# Reading a minibinder interface on an Entomospira ferredoxin-type protein

The starting design was a helical minibinder of 64 residues, modelled with its second helix lying against the target, a 2Fe-2S ferredoxin-type domain-containing protein from Entomospira. The target sequence may represent just one domain.

Target sequence: MRIQFFLNNESVETNVPPHLRLSALLDQLDVPSSYLSCHSGACGKCLILLDGHLIYSCLLTVFEIRHHHITTITRWLETEISRQITMAQSILDIGLCPHCKHARYLSLIHFLDRKGRKVSDIKEYLSLVNCSCTSNLQLTKLFQFMDKVRERYER

Starting binder: SPLPTAEELKEIIEGLRKRFPDKPELILIEIEVFADLAKEYSGDEQLARQYVAIADDHKRRYLN

Backbone model:
Amino acid sequence: MRIQFFLNNESVETNVPPHLRLSALLDQLDVPSSYLSCHSGACGKCLILLDGHLIYSCLLTVFEIRHHHITTITRWLETEISRQITMAQSILDIGLCPHCKHARYLSLIHFLDRKGRKVSDIKEYLSLVNCSCTSNLQLTKLFQFMDKVRERYER
Amino acid sequence: SPLPTAEELKEIIEGLRKRFPDKPELILIEIEVFADLAKEYSGDEQLARQYVAIADDHKRRYLN
């Protein structure tokens, strides 16, 4: 099936089976992401944005995403926000394994850009990704740290 | 306890000042996050006040 969609603001046309999972297509296109996903939505490491909404790419088919906008962490990897998060990890001494890092960054960036965000929203965002590499306390510190940075410097 | 004592936090912050001498504002934010966690996570108001005192001292010495 020939399909068209937008990937990180670029139009992409490809010929793939319509029931192919979006995570498998992104892997074939060499999009930077964690490829050690559970393929069931349990681990959350396949997070992407579908028209601005956090969605697990392993639960989407290529047929469902035709003409939609898919945004991955690639959009932010060479930007100021990614550099700020990396600096925060260094200051806080917080490690993220290669398998969850991209999903954790994407969820954090989405939290920081959410209109009317509250500190109480952090717990919901942490639950989107299941990985044992980093404790929820450390992740809460990272989210709170970045929230304060955004508040202090976004004005 | 997952939170450091006031003396342990002072040591952590001194280490951060040596590692990141050009980022005193970010170090202040980390102390503030500790103070918030002492309040919200542990309910330890005395520890939170001690952390705020560390933040105030850092602000006076490195951010004025």

Along helix 2, the binder's Leu26, Ile29, Val33 and Leu37 covered a strip of target that included Ile91, Leu137, Phe145 and Val149. Binder Glu32 and Asp36 formed salt bridges with target Arg152 and Lys148, respectively. Leu16 in helix 1, with Phe20 and Lys23 in the following loop, met the target around Met87, Ser90 and Ile91.

All structures and outcomes here were computed, with no binding measurements behind them. Swaps always refer to the binder, and each variant was compared with the baseline, the best design up to that point.

## 1. R19V/I29V

Arg19 in helix 1 grazed target Ser90, while Ile29 in helix 2 lay against target Phe145, Lys148, Val149 and Arg152. The variant ranked lower. Val19 made no steady contact, Val29 no longer reached Arg152, and binder Leu16 lost Ile91. Shorter side chains probably thinned the interface, although their separate effects could not be distinguished.

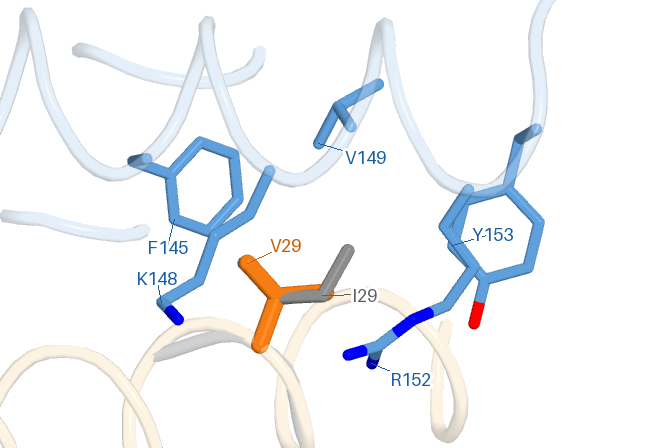
I29V is shown beside target Phe145, Lys148, Val149 and Arg152, with the old side chain gray, the new one orange and target residues blue. The close-ups each come from a single predicted structure, whose polar contacts are dashed; some don't hold up in repeat predictions, and the text doesn't count them.

## 2. E25Y

Glu25 in helix 2, only lightly touching target Tyr153, became tyrosine. This variant was far inferior by the score. Tyr25 did settle against Tyr153, so the contacts did not explain the decline. Perhaps the lost negative charge mattered near target Arg152.

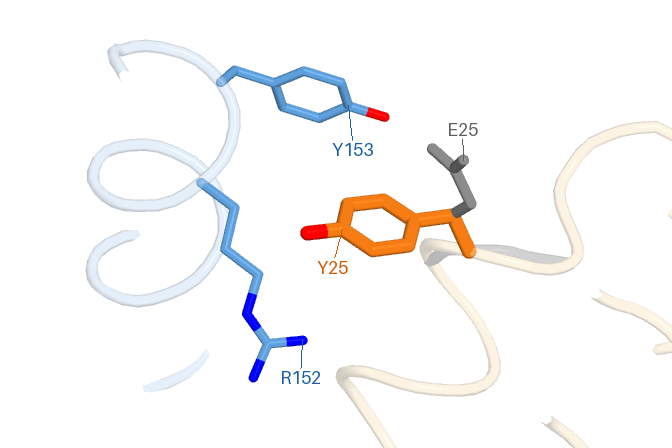
E25Y is shown with target Arg152 and Tyr153.

## 3. P2D

Pro2, in the N-terminal loop, had no steady target contact. With aspartate there, predicted binding was improved, and the variant became the baseline. Asp2 rested against target Leu137. A more flexible terminus may have allowed this approach, and an acid may have suited the lysine-bearing surface nearby.

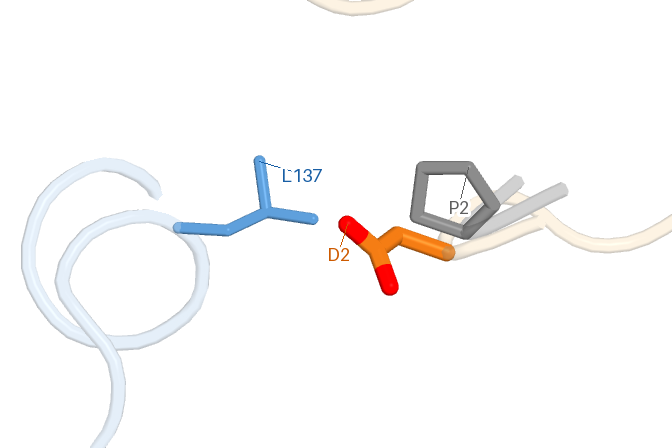
P2D is shown with target Leu137.

## 4. E30R/L37Q

Both swaps lay in helix 2, where Glu30 touched target Leu92 and Phe145, and Leu37 touched target Leu137 and Lys141. The pair was predicted to be severely damaging, and the binder could not be placed with confidence. Reversing a charge near target lysines or making a hydrophobic contact polar could each have been responsible.

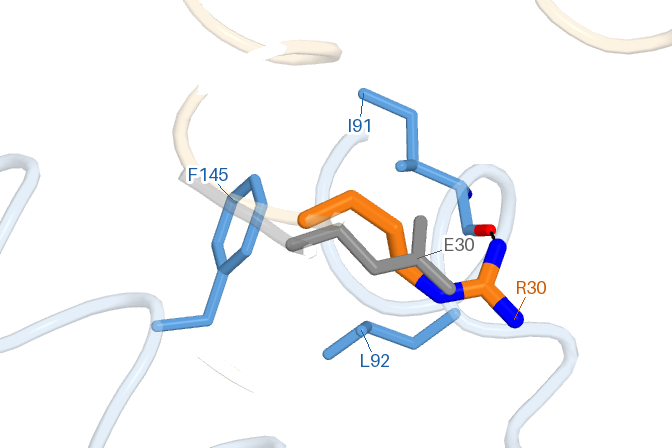
E30R is shown with target Ile91, Leu92 and Phe145.

## 5. Y41D

Tyr41 in helix 2 had no lasting contact with the target. Aspartate was predicted to be tolerated, ranking about level with the baseline, and was not carried forward. Asp41 also stayed clear of the target, while binder Ile29 lost touch with Arg152. The aromatic ring apparently contributed little in this design.

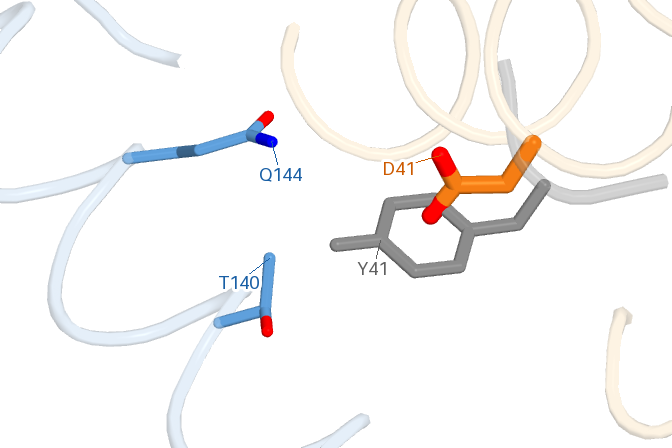
Y41D is shown with target Thr140 and Gln144.

## 6. F20L/F34W

The loop residue Phe20 covered target Met87, Ser90 and Ile91, and Phe34 in helix 2 leaned on target Lys141. Shrinking the first and enlarging the second made the design rank far worse. No reliable binding pose emerged. Leucine may have covered too little surface, or tryptophan may have crowded its neighbours; neither swap was tested alone.

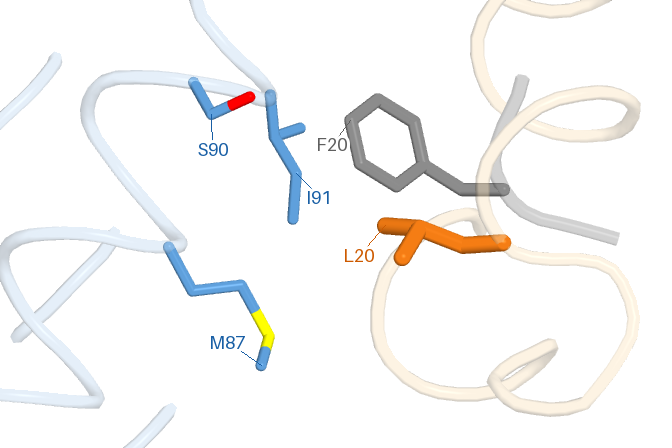
F20L is shown with target Met87, Ser90 and Ile91.

## 7. E40N/Y41D

Neither Glu40 nor Tyr41, neighbours in helix 2, held a steady target contact. The double swap ranked much lower. The new residues made no steady contact either, leaving the interface without an obvious explanation. Because Y41D alone had been neutral, suspicion fell on E40N or the combination, possibly through a less stable helix.

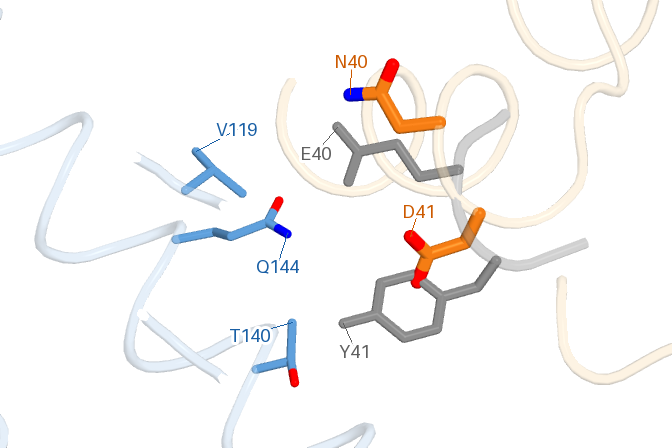
E40N and Y41D are shown with target Val119, Thr140 and Gln144.

## 8. D2R

Asp2, resting on target Leu137, was exchanged for the oppositely charged arginine. Predicted binding was reduced. Arg2 did not maintain that contact, so the decline plausibly reflected a looser terminus or a less suitable charge.

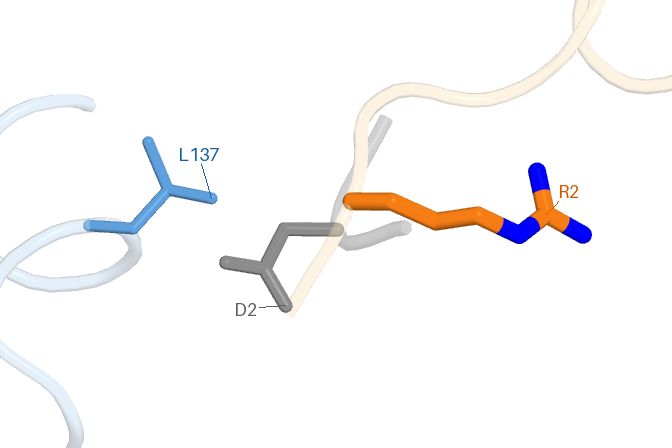
D2R is shown with target Leu137.

## 9. A55L

Ala55 sat in helix 3, away from the target, and was enlarged to leucine. The result was inferior by the score. Leu55 also made no target contact, so any cost presumably arose within the binder, perhaps from extra bulk between its helices.

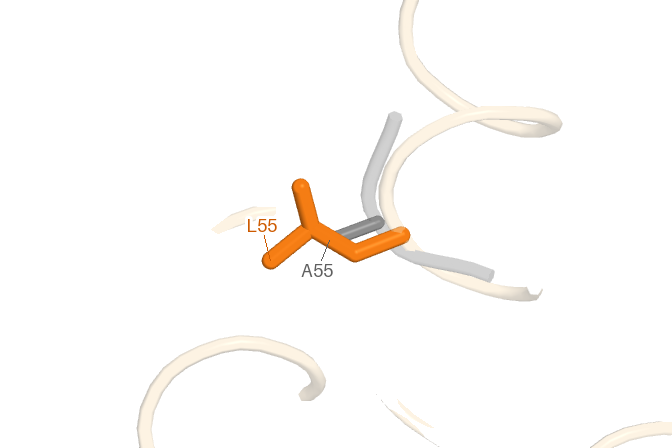
A55L is shown with no target residue close enough to be drawn.

## 10. L37Y

Leu37 in helix 2 spanned target Leu137 and Lys141. With tyrosine in its place, the design ranked far lower. Tyr37 kept Leu137 but lost Lys141, while binder Glu30 gained a salt bridge to Lys141 and left Phe145. The larger, rigid ring seemed to fit less well than a branched aliphatic chain.

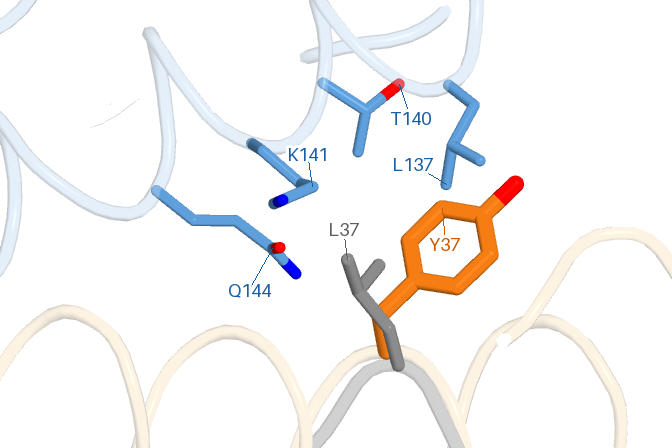
L37Y is shown with target Leu137, Thr140, Lys141 and Gln144.

## 11. D2R/F34Q

Asp2 in the terminal loop touched target Leu137, and Phe34 in helix 2 touched target Lys141. Together, the swaps were predicted to be advantageous, and both entered the baseline. Each new side chain only brushed its former partner, but binder Glu30 gained a salt bridge to Lys141, and Ile29 traded Arg152 for Tyr153.

Since D2R alone had ranked lower, F34Q was the likely source of the gain. A flexible, polar neighbour may have suited the charged tip of Lys141 better than a phenyl ring.

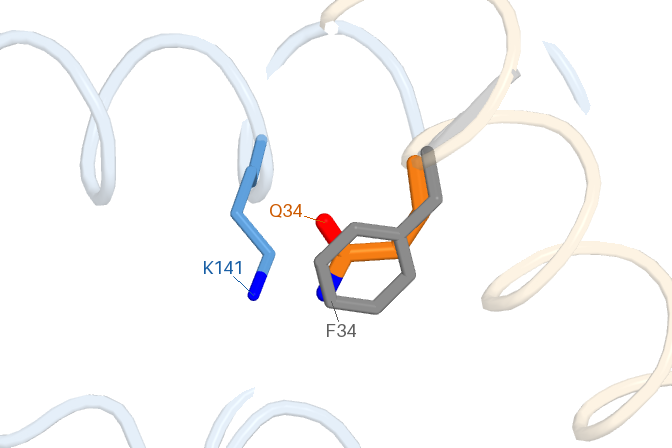
F34Q is shown with target Lys141.

## 12. L26V/E40P

Within helix 2, Leu26 lay against target Ile91 and Phe145, while Glu40 now skimmed target Val119 and Gln144. The variant was markedly inferior by the score. Val26 retained only Phe145, and Pro40 had no steady contact. Binder Phe20 lost Ser90, and the Glu30 salt bridge disappeared.

New hydrogen bonds from binder Arg19 to Ser90 and Glu25 to Tyr153 did not compensate. Valine's shorter reach and proline's tendency to disrupt helices were both plausible causes.

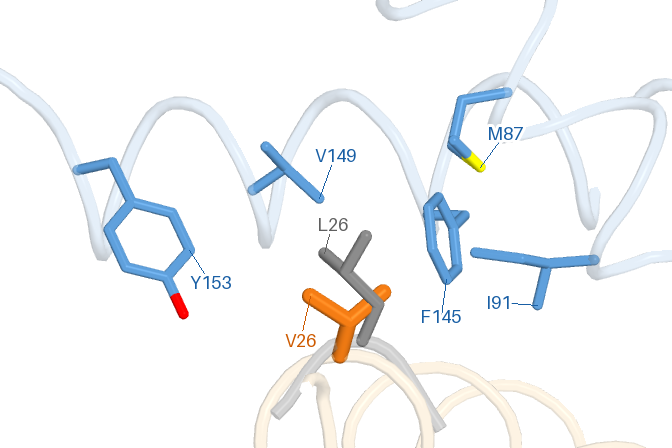
L26V is shown with target Met87, Ile91, Phe145, Val149 and Tyr153.

## 13. E32R

Glu32 in helix 2 formed a salt bridge with target Arg152. Reversing its charge sharply reduced predicted binding. Arg32 found no steady partner, probably because target Arg152 and Lys148 repelled it. Binder Glu25 took over the bridge to Arg152, but both it and Ile29 lost Tyr153.

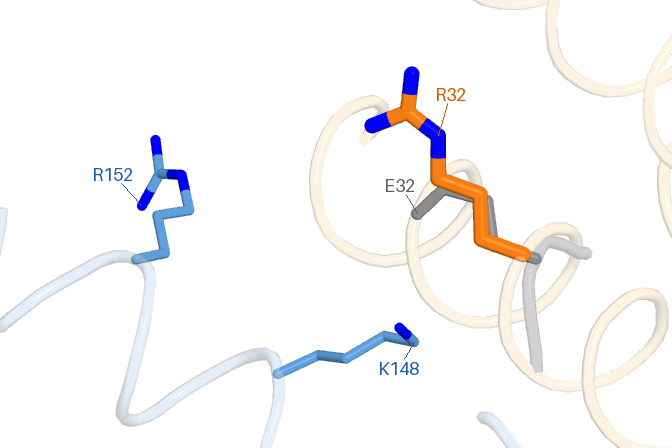
E32R is shown with target Lys148 and Arg152.

## 14. V33Y

Val33, midway along helix 2, nestled among target Lys141, Gln144, Phe145 and Lys148. The tyrosine variant ranked far worse, and its position on the target was uncertain. Such an enclosed site probably had no room for a large aromatic ring.

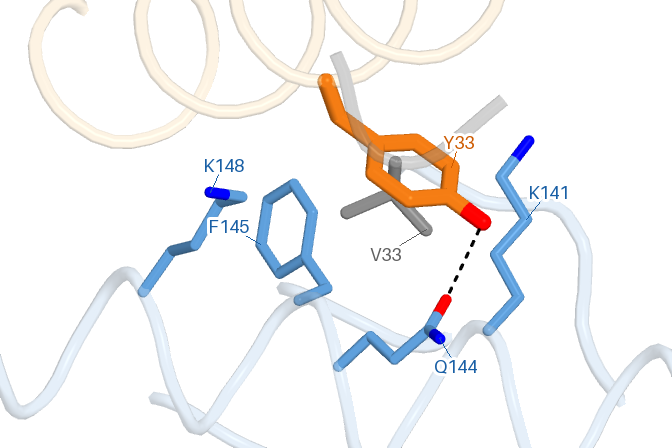
V33Y is shown with target Lys141, Gln144, Phe145 and Lys148.

## 15. S1G

Ser1, at the binder's N-terminus, just brushed target Leu137. With glycine, predicted binding was essentially unchanged, and the baseline kept serine. Gly1 made the same faint contact, suggesting that the side chain mattered little. Binder Ile29 regained Arg152, while Glu30 lost its bridge to Lys141.

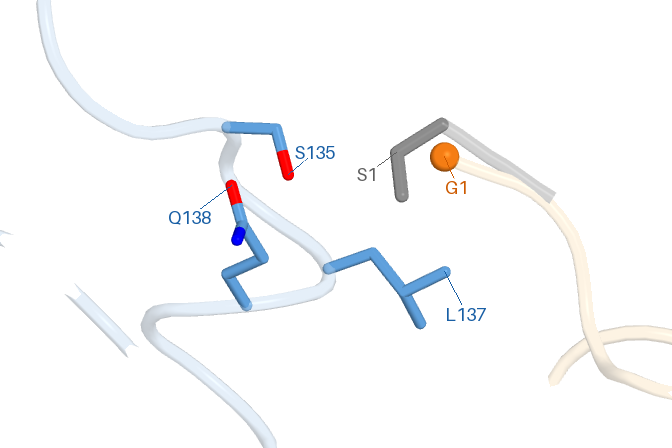
S1G is shown with target Ser135, Leu137 and Gln138.

## 16. L37D

Leu37, lying against target Leu137 and Lys141, was replaced by aspartate. This swap was predicted to be highly damaging. Asp37 formed a salt bridge with Lys141, but gave up Leu137, and binder Glu30 lost its own bridge. Hydrophobic cover was apparently sacrificed merely to change the lysine's partner. Together with L37Y, this suggested that both shape and nonpolar character mattered here.

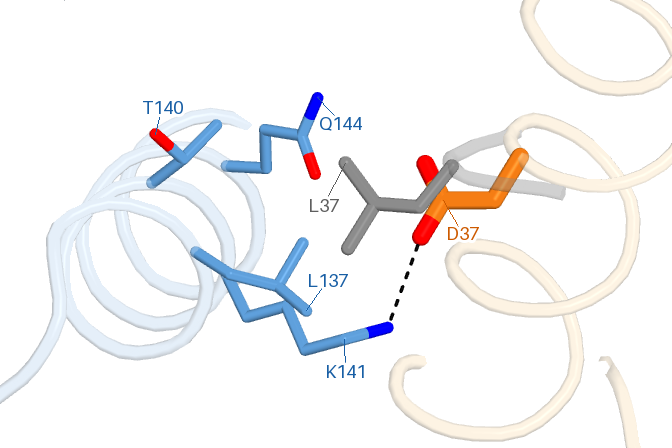
L37D is shown with target Leu137, Thr140, Lys141 and Gln144.

## 17. F20P

Phe20, in the loop after helix 1, spread across target Met87, Ser90 and Ile91. The design ranked much worse with proline there. Pro20 only grazed Ser90, and the Glu30 salt bridge was lost. Although binder Pro21 reached Ile91 and Leu26 reached Met87, these contacts seemingly could not replace the broad ring; proline may also have strained the loop.

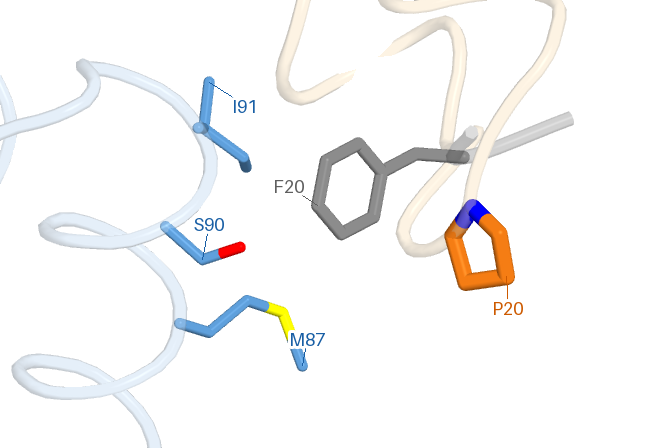
F20P is shown with target Met87, Ser90 and Ile91.

## 18. R19L

Arg19 in helix 1 made only glancing contact with target Ser90. Its leucine variant was far inferior by the score. Leu19 had no steady contact, too small a change to explain the outcome. Considering R19V/I29V as well, this edge position may have preferred a long polar side chain to a hydrophobic one.

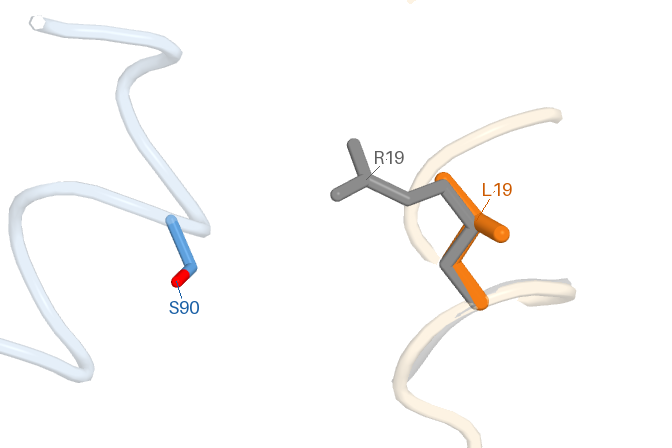
R19L is shown with target Ser90.

## 19. L16R

Leu16 in helix 1, which touched target Ile91, became arginine. The variant ranked higher and was adopted as the baseline. Arg16 lay along Ile91 and Leu92 and hydrogen-bonded to their backbone. Binder Gln34 gained a hydrogen bond to Lys141 and Ile29 regained Arg152, while Phe20 lost Met87 and Glu25 lost Tyr153.

Arginine's aliphatic stem likely preserved the packing while its tip added polar anchoring. This apparently outweighed its proximity to the like charge of target Lys141.

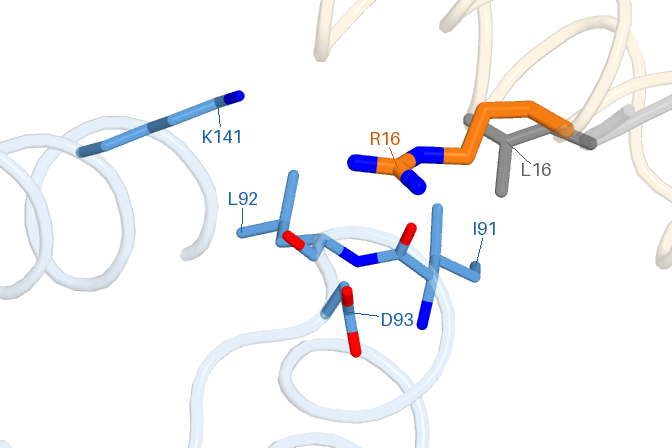
L16R is shown with target Ile91, Leu92, Asp93 and Lys141.

## The final design and what the target favored

The best design overall was the L16R variant, which differed from the start by P2R/L16R/F34Q. It ranked far better than the starting design, and its interface was predicted with confidence.

Final binder: SRLPTAEELKEIIEGRRKRFPDKPELILIEIEVQADLAKEYSGDEQLARQYVAIADDHKRRYLN

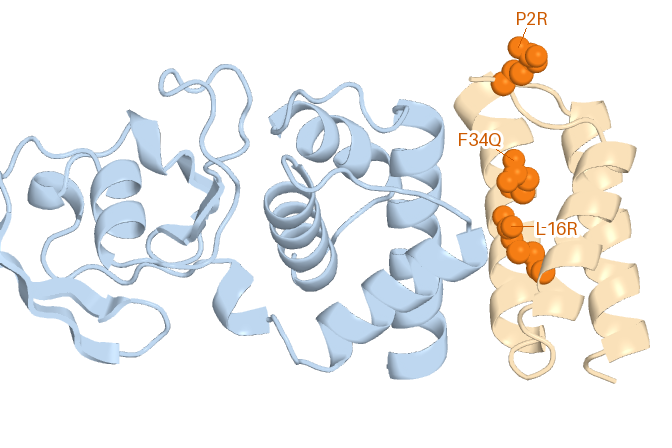
The whole final complex is shown with the target pale blue, the binder pale orange and side chains that differ from the start as orange spheres.

The predictions favored an aliphatic ridge on binder helix 2, with Leu26, Ile29, Val33 and Leu37 covering target Ile91, Phe145, Val149 and Leu137. Position 33 appeared to need a small side chain and position 37 a leucine-like one. The evidence for keeping Leu26 and Ile29 came only from paired swaps. Phe20 supplied broad aromatic cover beside Ile91.

Around this ridge, the predictions favored polar partners: Glu32 for target Arg152, Gln34 for Lys141, and Arg16 for the backbone of Ile91 and Leu92. Glu30 and Asp36 also paired with Lys141 and Lys148, though neither was tested alone. Arg19 and Glu25 were worth retaining despite their sparse contacts, whereas Arg2 had no demonstrated benefit of its own.

The predictions disfavored tyrosine at 25, 33 or 37, positive charge at 32, proline at 20, and leucine at 19 or 55. They also argued against giving up hydrophobic packing at 37 for a salt bridge.